Student: A tryptophan sits on a loop at the binding site of this target, a DUF3833 family protein from Betaproteobacteria. How does our 65-residue minibinder meet it?

The target is: MLSWIRCTLFKWIVLLTPLALSGCASSDMNQYANEKPQLDLAQYFGGQTTGWGMVQDRFGNVTRRFVVQIEGRFEGDQGILDEKFEWSDGEKQQRIWRLKKVGSHQWSGQADDVIGQATGDISGNVLRWRYTLAVPIKGTTLHMQFDDVMVLIDDQVMLNRAVFSKWGIRLGEVSLSFRKPGQNP

The starting binder is: SEAEAILQLMLEEMKKRGFSEEERERFARAYREAAKAPGPEEAMRQVVYRFGPRVLDVFLKVMSQ

In silico complex, binder last:
Amino acid sequence: MLSWIRCTLFKWIVLLTPLALSGCASSDMNQYANEKPQLDLAQYFGGQTTGWGMVQDRFGNVTRRFVVQIEGRFEGDQGILDEKFEWSDGEKQQRIWRLKKVGSHQWSGQADDVIGQATGDISGNVLRWRYTLAVPIKGTTLHMQFDDVMVLIDDQVMLNRAVFSKWGIRLGEVSLSFRKPGQNP
Amino acid sequence: SEAEAILQLMLEEMKKRGFSEEERERFARAYREAAKAPGPEEAMRQVVYRFGPRVLDVFLKVMSQ
Repeated sequence: MLSWIRCTLFKWIVLLTPLALSGCASSDMNQYANEKPQLDLAQYFGGQTTGWGMVQDRFGNVTRRFVVQIEGRFEGDQGILDEKFEWSDGEKQQRIWRLKKVGSHQWSGQADDVIGQATGDISGNVLRWRYTLAVPIKGTTLHMQFDDVMVLIDDQVMLNRAVFSKWGIRLGEVSLSFRKPGQNP
Repeated sequence: SEAEAILQLMLEEMKKRGFSEEERERFARAYREAAKAPGPEEAMRQVVYRFGPRVLDVFLKVMSQ
């Protein structure tokens, strides 16, 4: 959202340094490359992880909440995440991710309710996870796009904000906090 | 198809909200033409926004069911 006034006010700057302005707004994952702690997907999700989340519609209303228990097992460049959800309305759901490391900062994933493959890109303390979810609705199945940005805060806590959309129209968001089991002492 | 299923759900909701038969037919035609190129994903986005906020509310309702 660039205001007309900002563009007008900087005519002098454009004349003096037109090429220097090309990088001032970037959605590029490279902006996180030096952020800490470094996120390693297998290191964080290996073993037990618990998540607490909520779903908001486009207007910000909280429509559902959940707790997810995640058991992760990783070997070499492959991994399994067994996710068991308990939703606020009493529904229980399981999703098993089959993960594969496909580059030094890239993962792919598959699950039964995911169309094609999920893609993951890691930079610094950030993992961006994108996938198409098959969602049952009124006796049919809809394909919804999910775009998750996960941020590792410390070695125990990761925060996630996902946007879900259909055909480019934003439908809502998921906010989710992950935590590794508490440490003694 | 998924695109046709969603179109029918939208037309049903539009009828419940008092859209005329002509309005519903015009929407359906515009969507089907746009879906040939660039395809259903971009077509639905373009057509929903073209027909205004009442139609956007219909789409959001359909997706929340």

Tutor: All the structures and binding outcomes here are computed, and none is measured. That tryptophan is the target's Trp167, contacted by the binder's Glu2, Ala3, Ile6, Glu41, Met44 and Phe59. Nearby, the binder's third helix lies against the target's Ile169, and its fourth reaches the target's Leu142, Lys166 and Leu171.

Student: With the start as the running best, does Met63→Ile make a worse binder?

Tutor: Yes, it is predicted to bind worse, so Met63 stays. From the binder's fourth helix, it rests against the target's Leu142, Lys166 and Leu171. The mutant has no reliable pose, but shorter, branched isoleucine may be unable to reach as methionine does.

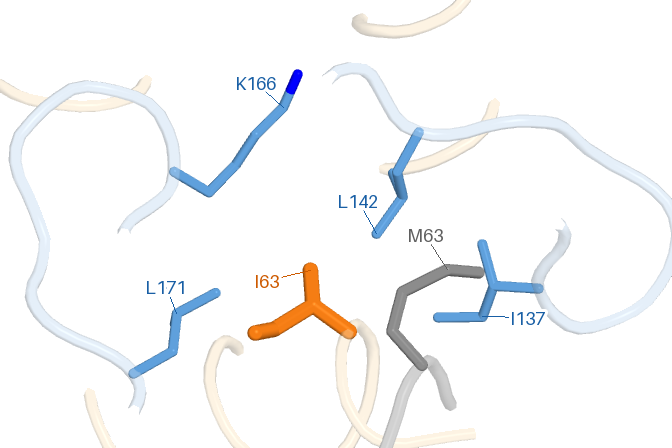
Met63→Ile near the target's Leu142, Lys166 and Leu171, with the old side chain gray, the new one orange and target residues blue. Dashes in these pictures mark polar contacts in a single prediction; the discussion ignores those that don't recur across predictions.

Student: I'm worried Glu33→Ala + Glu41→Ala might wreck binding. Should I be?

Tutor: No, the pair is predicted to enhance it, and this mutant becomes the running best. Position 33, in the binder's second helix, has no lasting target contact either way. Position 41, in the third, touches the target's Trp167 before and after, while the binder's Ala3 loses touch with that ring. The contacts don't explain the gain, and neither swap can take the credit alone.

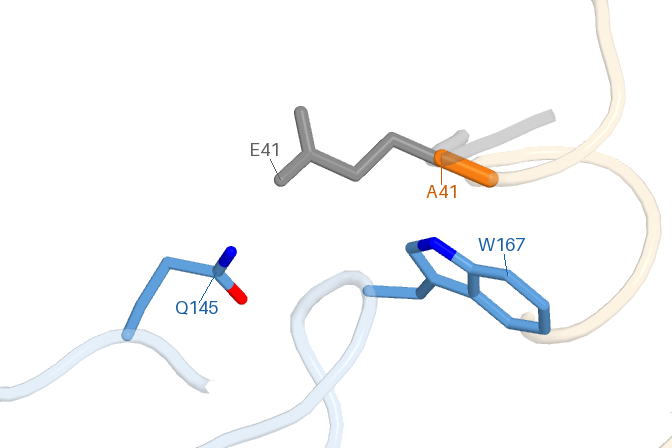
Glu41→Ala beside the target's Gln145 and Trp167.

Student: Could Glu2→Arg weaken the interaction?

Tutor: Yes, the prediction is far weaker binding, so Glu2 stays. In the binder's first helix, it lies against the target's Leu142, hydrogen-bonds to the backbone of His143 and forms a salt bridge with Lys166. Arginine would put a positive charge beside that lysine, which may be why no dependable pose emerges.

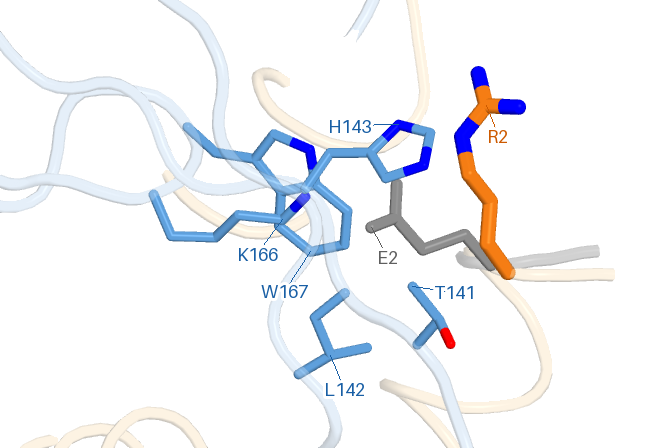
Glu2→Arg, overlaid on the earlier pose, near the target's Leu142, His143 and Lys166.

Student: Is the binder worse after Ala41→Tyr than the running best?

Tutor: Yes, it is expected to bind far worse, and we keep Ala41. Alanine sits against the target's Trp167, whereas the mutant has no well-defined placement. Aromatic rings can stack, but I suspect this spot lacks room for another.

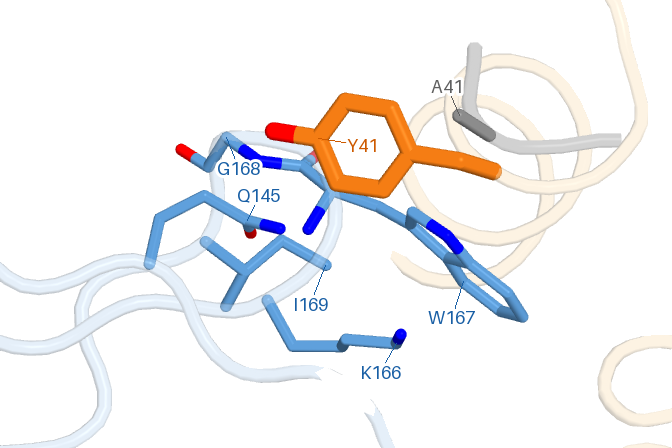
Ala41→Tyr, overlaid on the earlier pose, near the target's Gln145, Trp167 and Ile169.

Student: Should I worry about Glu2→Gln?

Tutor: Yes, binding is predicted to worsen sharply, with no trustworthy pose, so the swap is dropped. Glutamine is nearly the same shape as glutamate and can still hydrogen-bond, but it cannot form the salt bridge to the target's Lys166. That suggests the negative charge itself matters.

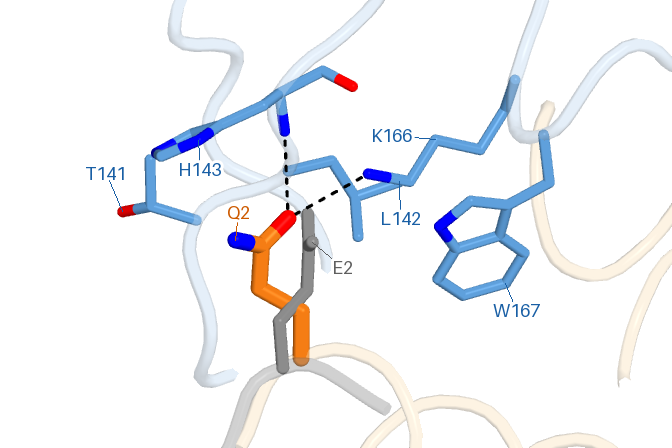
Glu2→Gln near the target's Leu142, His143 and Lys166.

Student: Could Gln65→Glu loosen the binder's hold?

Tutor: Yes, it likely does in the model, so Gln65 remains. This last residue of the binder grazes the target's Ile137 and Lys138. You might expect glutamate to pair with the lysine, but it only brushes Ile137. A nearby opposite charge doesn't guarantee a salt bridge.

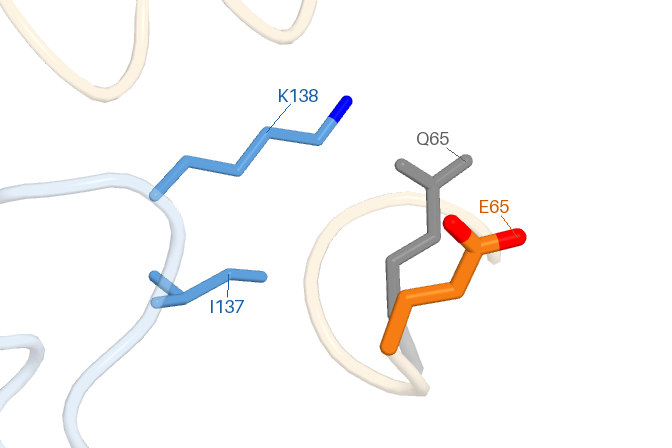
Gln65→Glu beside the target's Ile137 and Lys138.

Student: Does Glu2→Lys + Arg45→Lys give a worse binder than the running best?

Tutor: Yes, far worse by prediction, and neither swap is kept. The binder's Arg45, in the third helix, normally leans on the target's Ile169, but this mutant cannot be placed with confidence. Replacing the Glu2 salt bridge with a like charge could account for that, so we learn little about lysine at 45.

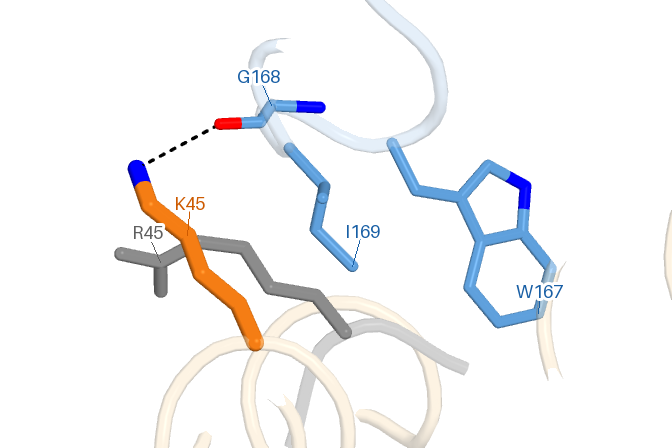
Arg45→Lys near the target's Trp167, Gly168 and Ile169.

Student: Should I fear for binding with Glu12→Tyr?

Tutor: Yes, it is predicted to worsen, so Glu12 stays. Neither side chain at this first-helix position keeps a contact with the target. The binder's Lys16 is no longer close to the target's like-charged Lys138, which ought to help if anything. The contacts leave this loss unexplained.

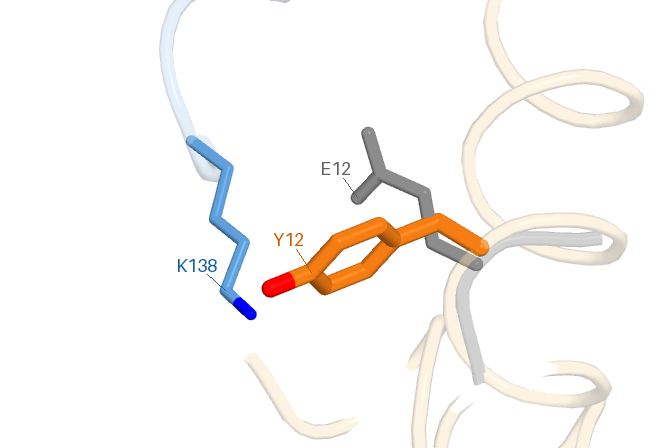
Glu12→Tyr with the target's Lys138.

Student: Could Arg45→Asp + Phe59→Leu weaken the interaction?

Tutor: Yes, the expected weakening is large, and both are discarded. The binder's Phe59, in the fourth helix, nestles against the target's Lys166, Trp167 and Ile169, and Arg45 also covers Ile169. The mutant has no convincing pose. Both replacements are smaller and may leave that greasy surface poorly covered, but we can't divide the blame.

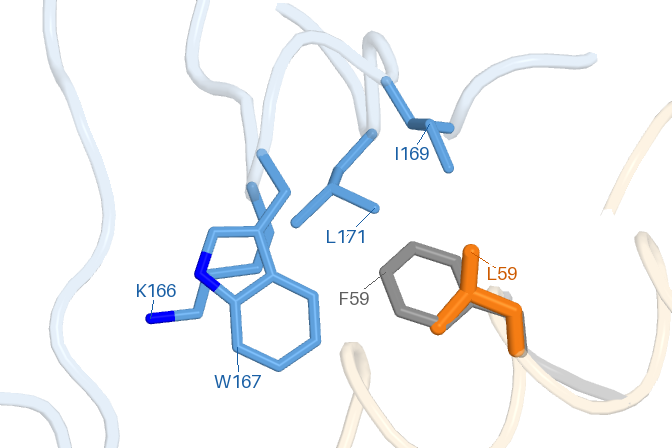
Phe59→Leu, overlaid on the earlier pose, near the target's Lys166, Trp167 and Ile169.

Student: Is the binder worse off after Glu2→Arg + Ala41→Leu?

Tutor: Yes, it is modelled as binding far worse, without a settled pose, and the running best stands. Arginine at 2 is already very costly alone, presumably through losing the bridge to the target's Lys166. That hides whatever leucine does beside the target's Trp167.

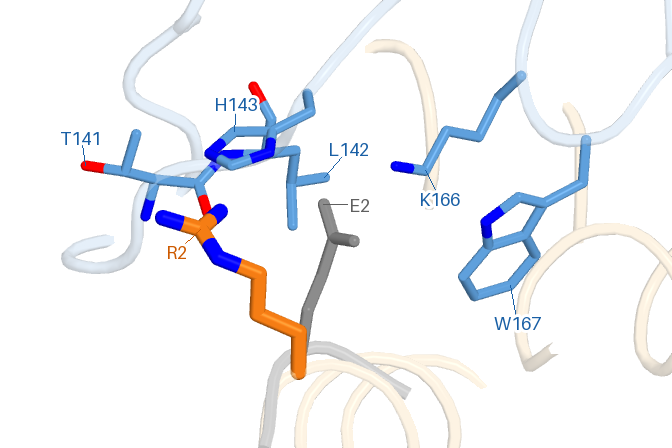
Glu2→Arg, overlaid on the earlier pose, near the target's Leu142, His143 and Lys166.

Student: I'm uneasy about Met63→Gln. Should I be?

Tutor: Yes, predicted binding falls steeply, so we keep methionine. In the running best it touches the target's Leu142, Met144, Lys166 and Leu171, a largely hydrophobic patch. Glutamine has similar reach but a polar tip, and gives no reliable pose. Taken with isoleucine, this suggests the position needs both length and nonpolar character.

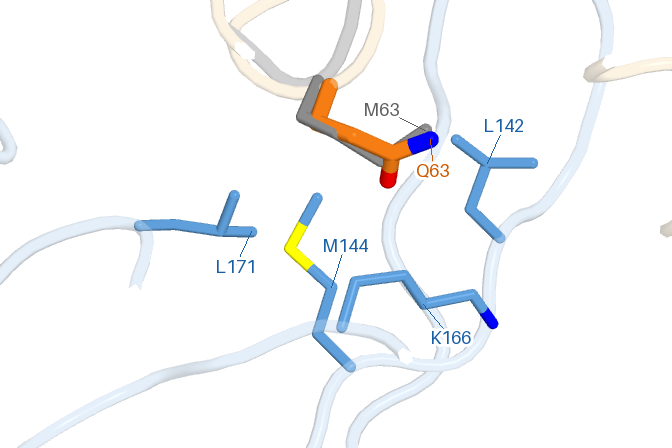
Met63→Gln among the target's Leu142, Met144, Lys166 and Leu171.

Student: Might Glu2→Phe weaken the interaction?

Tutor: Yes, by a wide margin in the prediction, and Glu2 is retained. A ring might seem to suit the target's Leu142, but it can replace neither the hydrogen bond to His143 nor the salt bridge to Lys166. The mutant's placement is uncertain, as with the other replacements here.

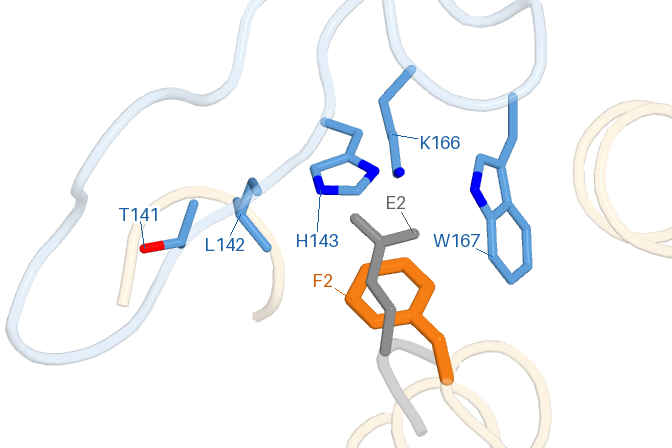
Glu2→Phe near the target's Leu142, His143 and Lys166.

Student: Does Arg45→Phe leave us with a worse binder than the running best?

Tutor: No, it is predicted to bind far better, and it becomes the running best. Where arginine touches the target's Ile169, phenylalanine lies across both Gly168 and Ile169. The binder's Tyr31, in the second helix, also gains contact with the target's Trp167. Glycine leaves its backbone open to a flat ring, so broader coverage of this loop may be the reason.

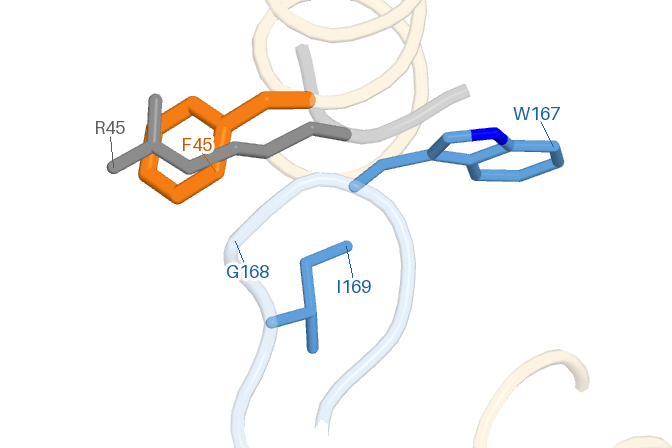
Arg45→Phe beside the target's Trp167, Gly168 and Ile169.

Student: I'm worried Met44→Leu might hurt binding. Should I be?

Tutor: Yes, it is predicted to worsen, so Met44 stays. From the binder's third helix, either residue touches the target's Trp167, so the contacts alone don't explain it. Methionine's flexible chain and sulfur may fit the ring better than branched leucine.

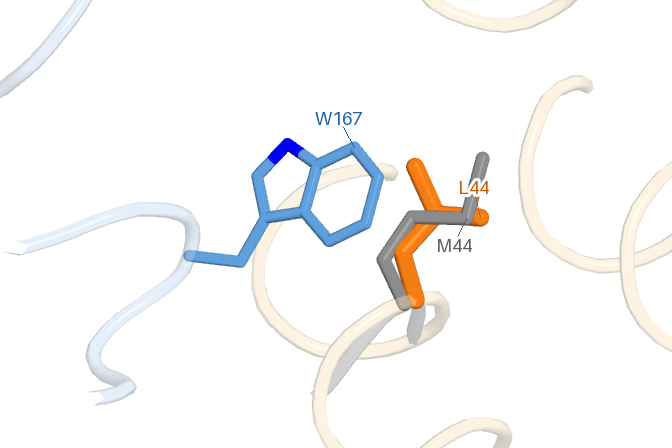
Met44→Leu beside the target's Trp167, with the old binder overlaid on the new pose.

Student: Could Ser64→Thr weaken the interaction?

Tutor: Unlikely; the model says it should strengthen it, and this mutant is now the running best. Serine, at the end of the binder's fourth helix, has no persistent target contact, while threonine just reaches the target's Leu171. Its extra methyl group may extend the hydrophobic contact, though the touch is light.

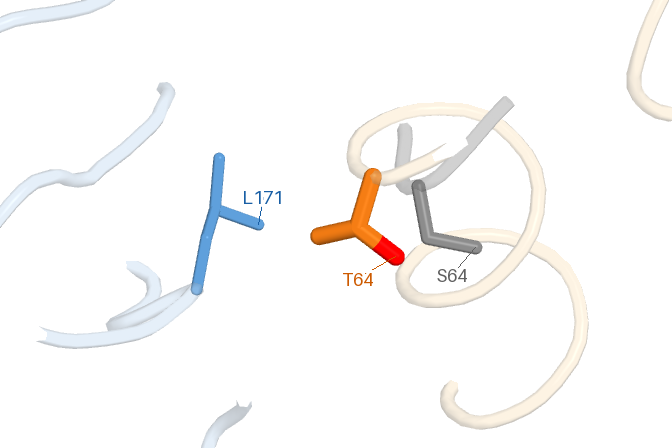
Ser64→Thr beside the target's Leu171.

Student: Is the binder worse after Phe45→Arg than the running best?

Tutor: No, it is predicted to bind better, so arginine returns in the new running best. It keeps phenylalanine's contacts with the target's Gly168 and Ile169 and adds Trp167. Its long chain and flat, charged tip can both lie well against a tryptophan.

Student: But doesn't that undo an earlier gain?

Tutor: It reverses that swap, but now with Thr64 present, and arginine covers more of the loop than it did then. The contacts don't show why a change at 64 would do that. I infer that covering the loop may matter more than which of these residues does it.

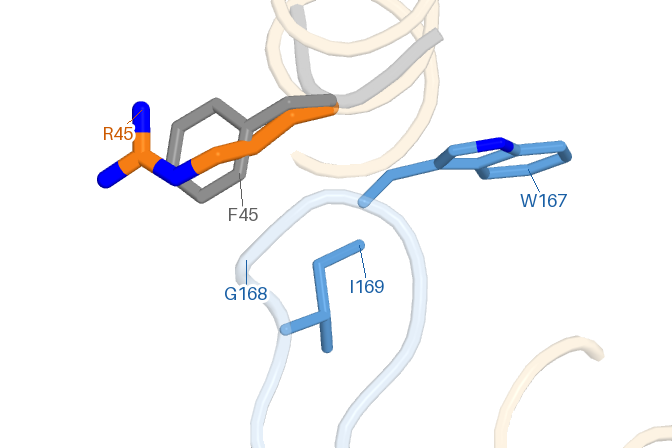
Phe45→Arg beside the target's Trp167, Gly168 and Ile169.

Student: Should I worry that Ala41→Glu might spoil binding?

Tutor: No, it seems to leave predicted binding about the same, and the running best keeps Ala41. Both residues touch the target's Trp167. Alanine is therefore not essential here, which is another reason not to credit it with the earlier paired gain.

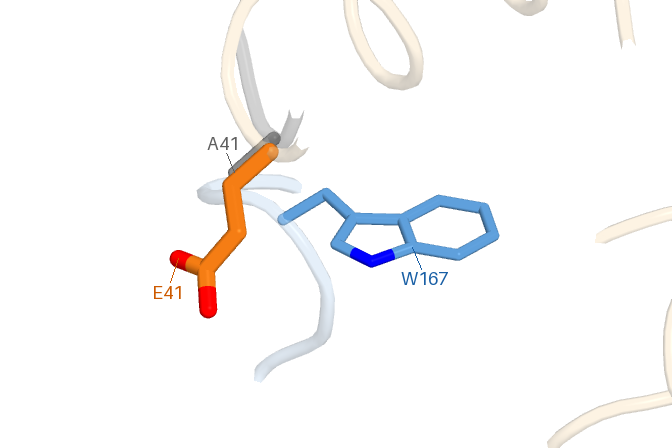
Ala41→Glu beside the target's Trp167.

Student: Which design is best overall?

Tutor: The one carrying Glu33→Ala + Glu41→Ala + Ser64→Thr. It is predicted to bind far better than the start, with a confidently modelled interface.

Its sequence is: SEAEAILQLMLEEMKKRGFSEEERERFARAYRAAAKAPGPAEAMRQVVYRFGPRVLDVFLKVMTQ

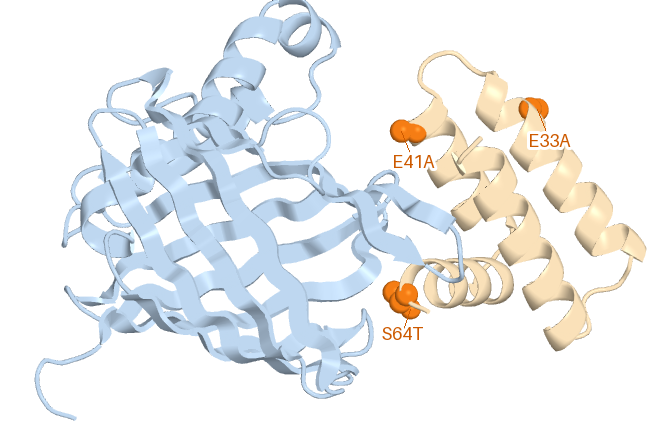
The final complex, with the target pale blue, the binder pale orange and side chains that differ from the start as orange spheres.

Student: So what does this target want from a binder?

Tutor: The predictions favor a polar anchor beside a broad hydrophobic contact. The anchor is the binder's Glu2, paired with the target's Lys166 and the backbone of His143. They also favor long, nonpolar methionine at 63, against the target's Leu142, Met144 and Leu171, with threonine at 64 and glutamine at 65.

Around the target's Trp167, they favor Met44 and a large side chain at 45, arginine or phenylalanine depending on context, that also covers Gly168 and Ile169. Position 41 accepts alanine or glutamate. The binder's Ile6, Tyr31 and Phe59 complete the contact with Trp167, while Val48 and Tyr49 cover Ile169 and Leu60 meets the target's Arg58, Phe59 and Leu171, though none of these is tested alone.

They argue against losing the negative charge at 2, placing a bulky ring at 41, or trading either interface methionine for a branched side chain, and strongly against a polar one at 63.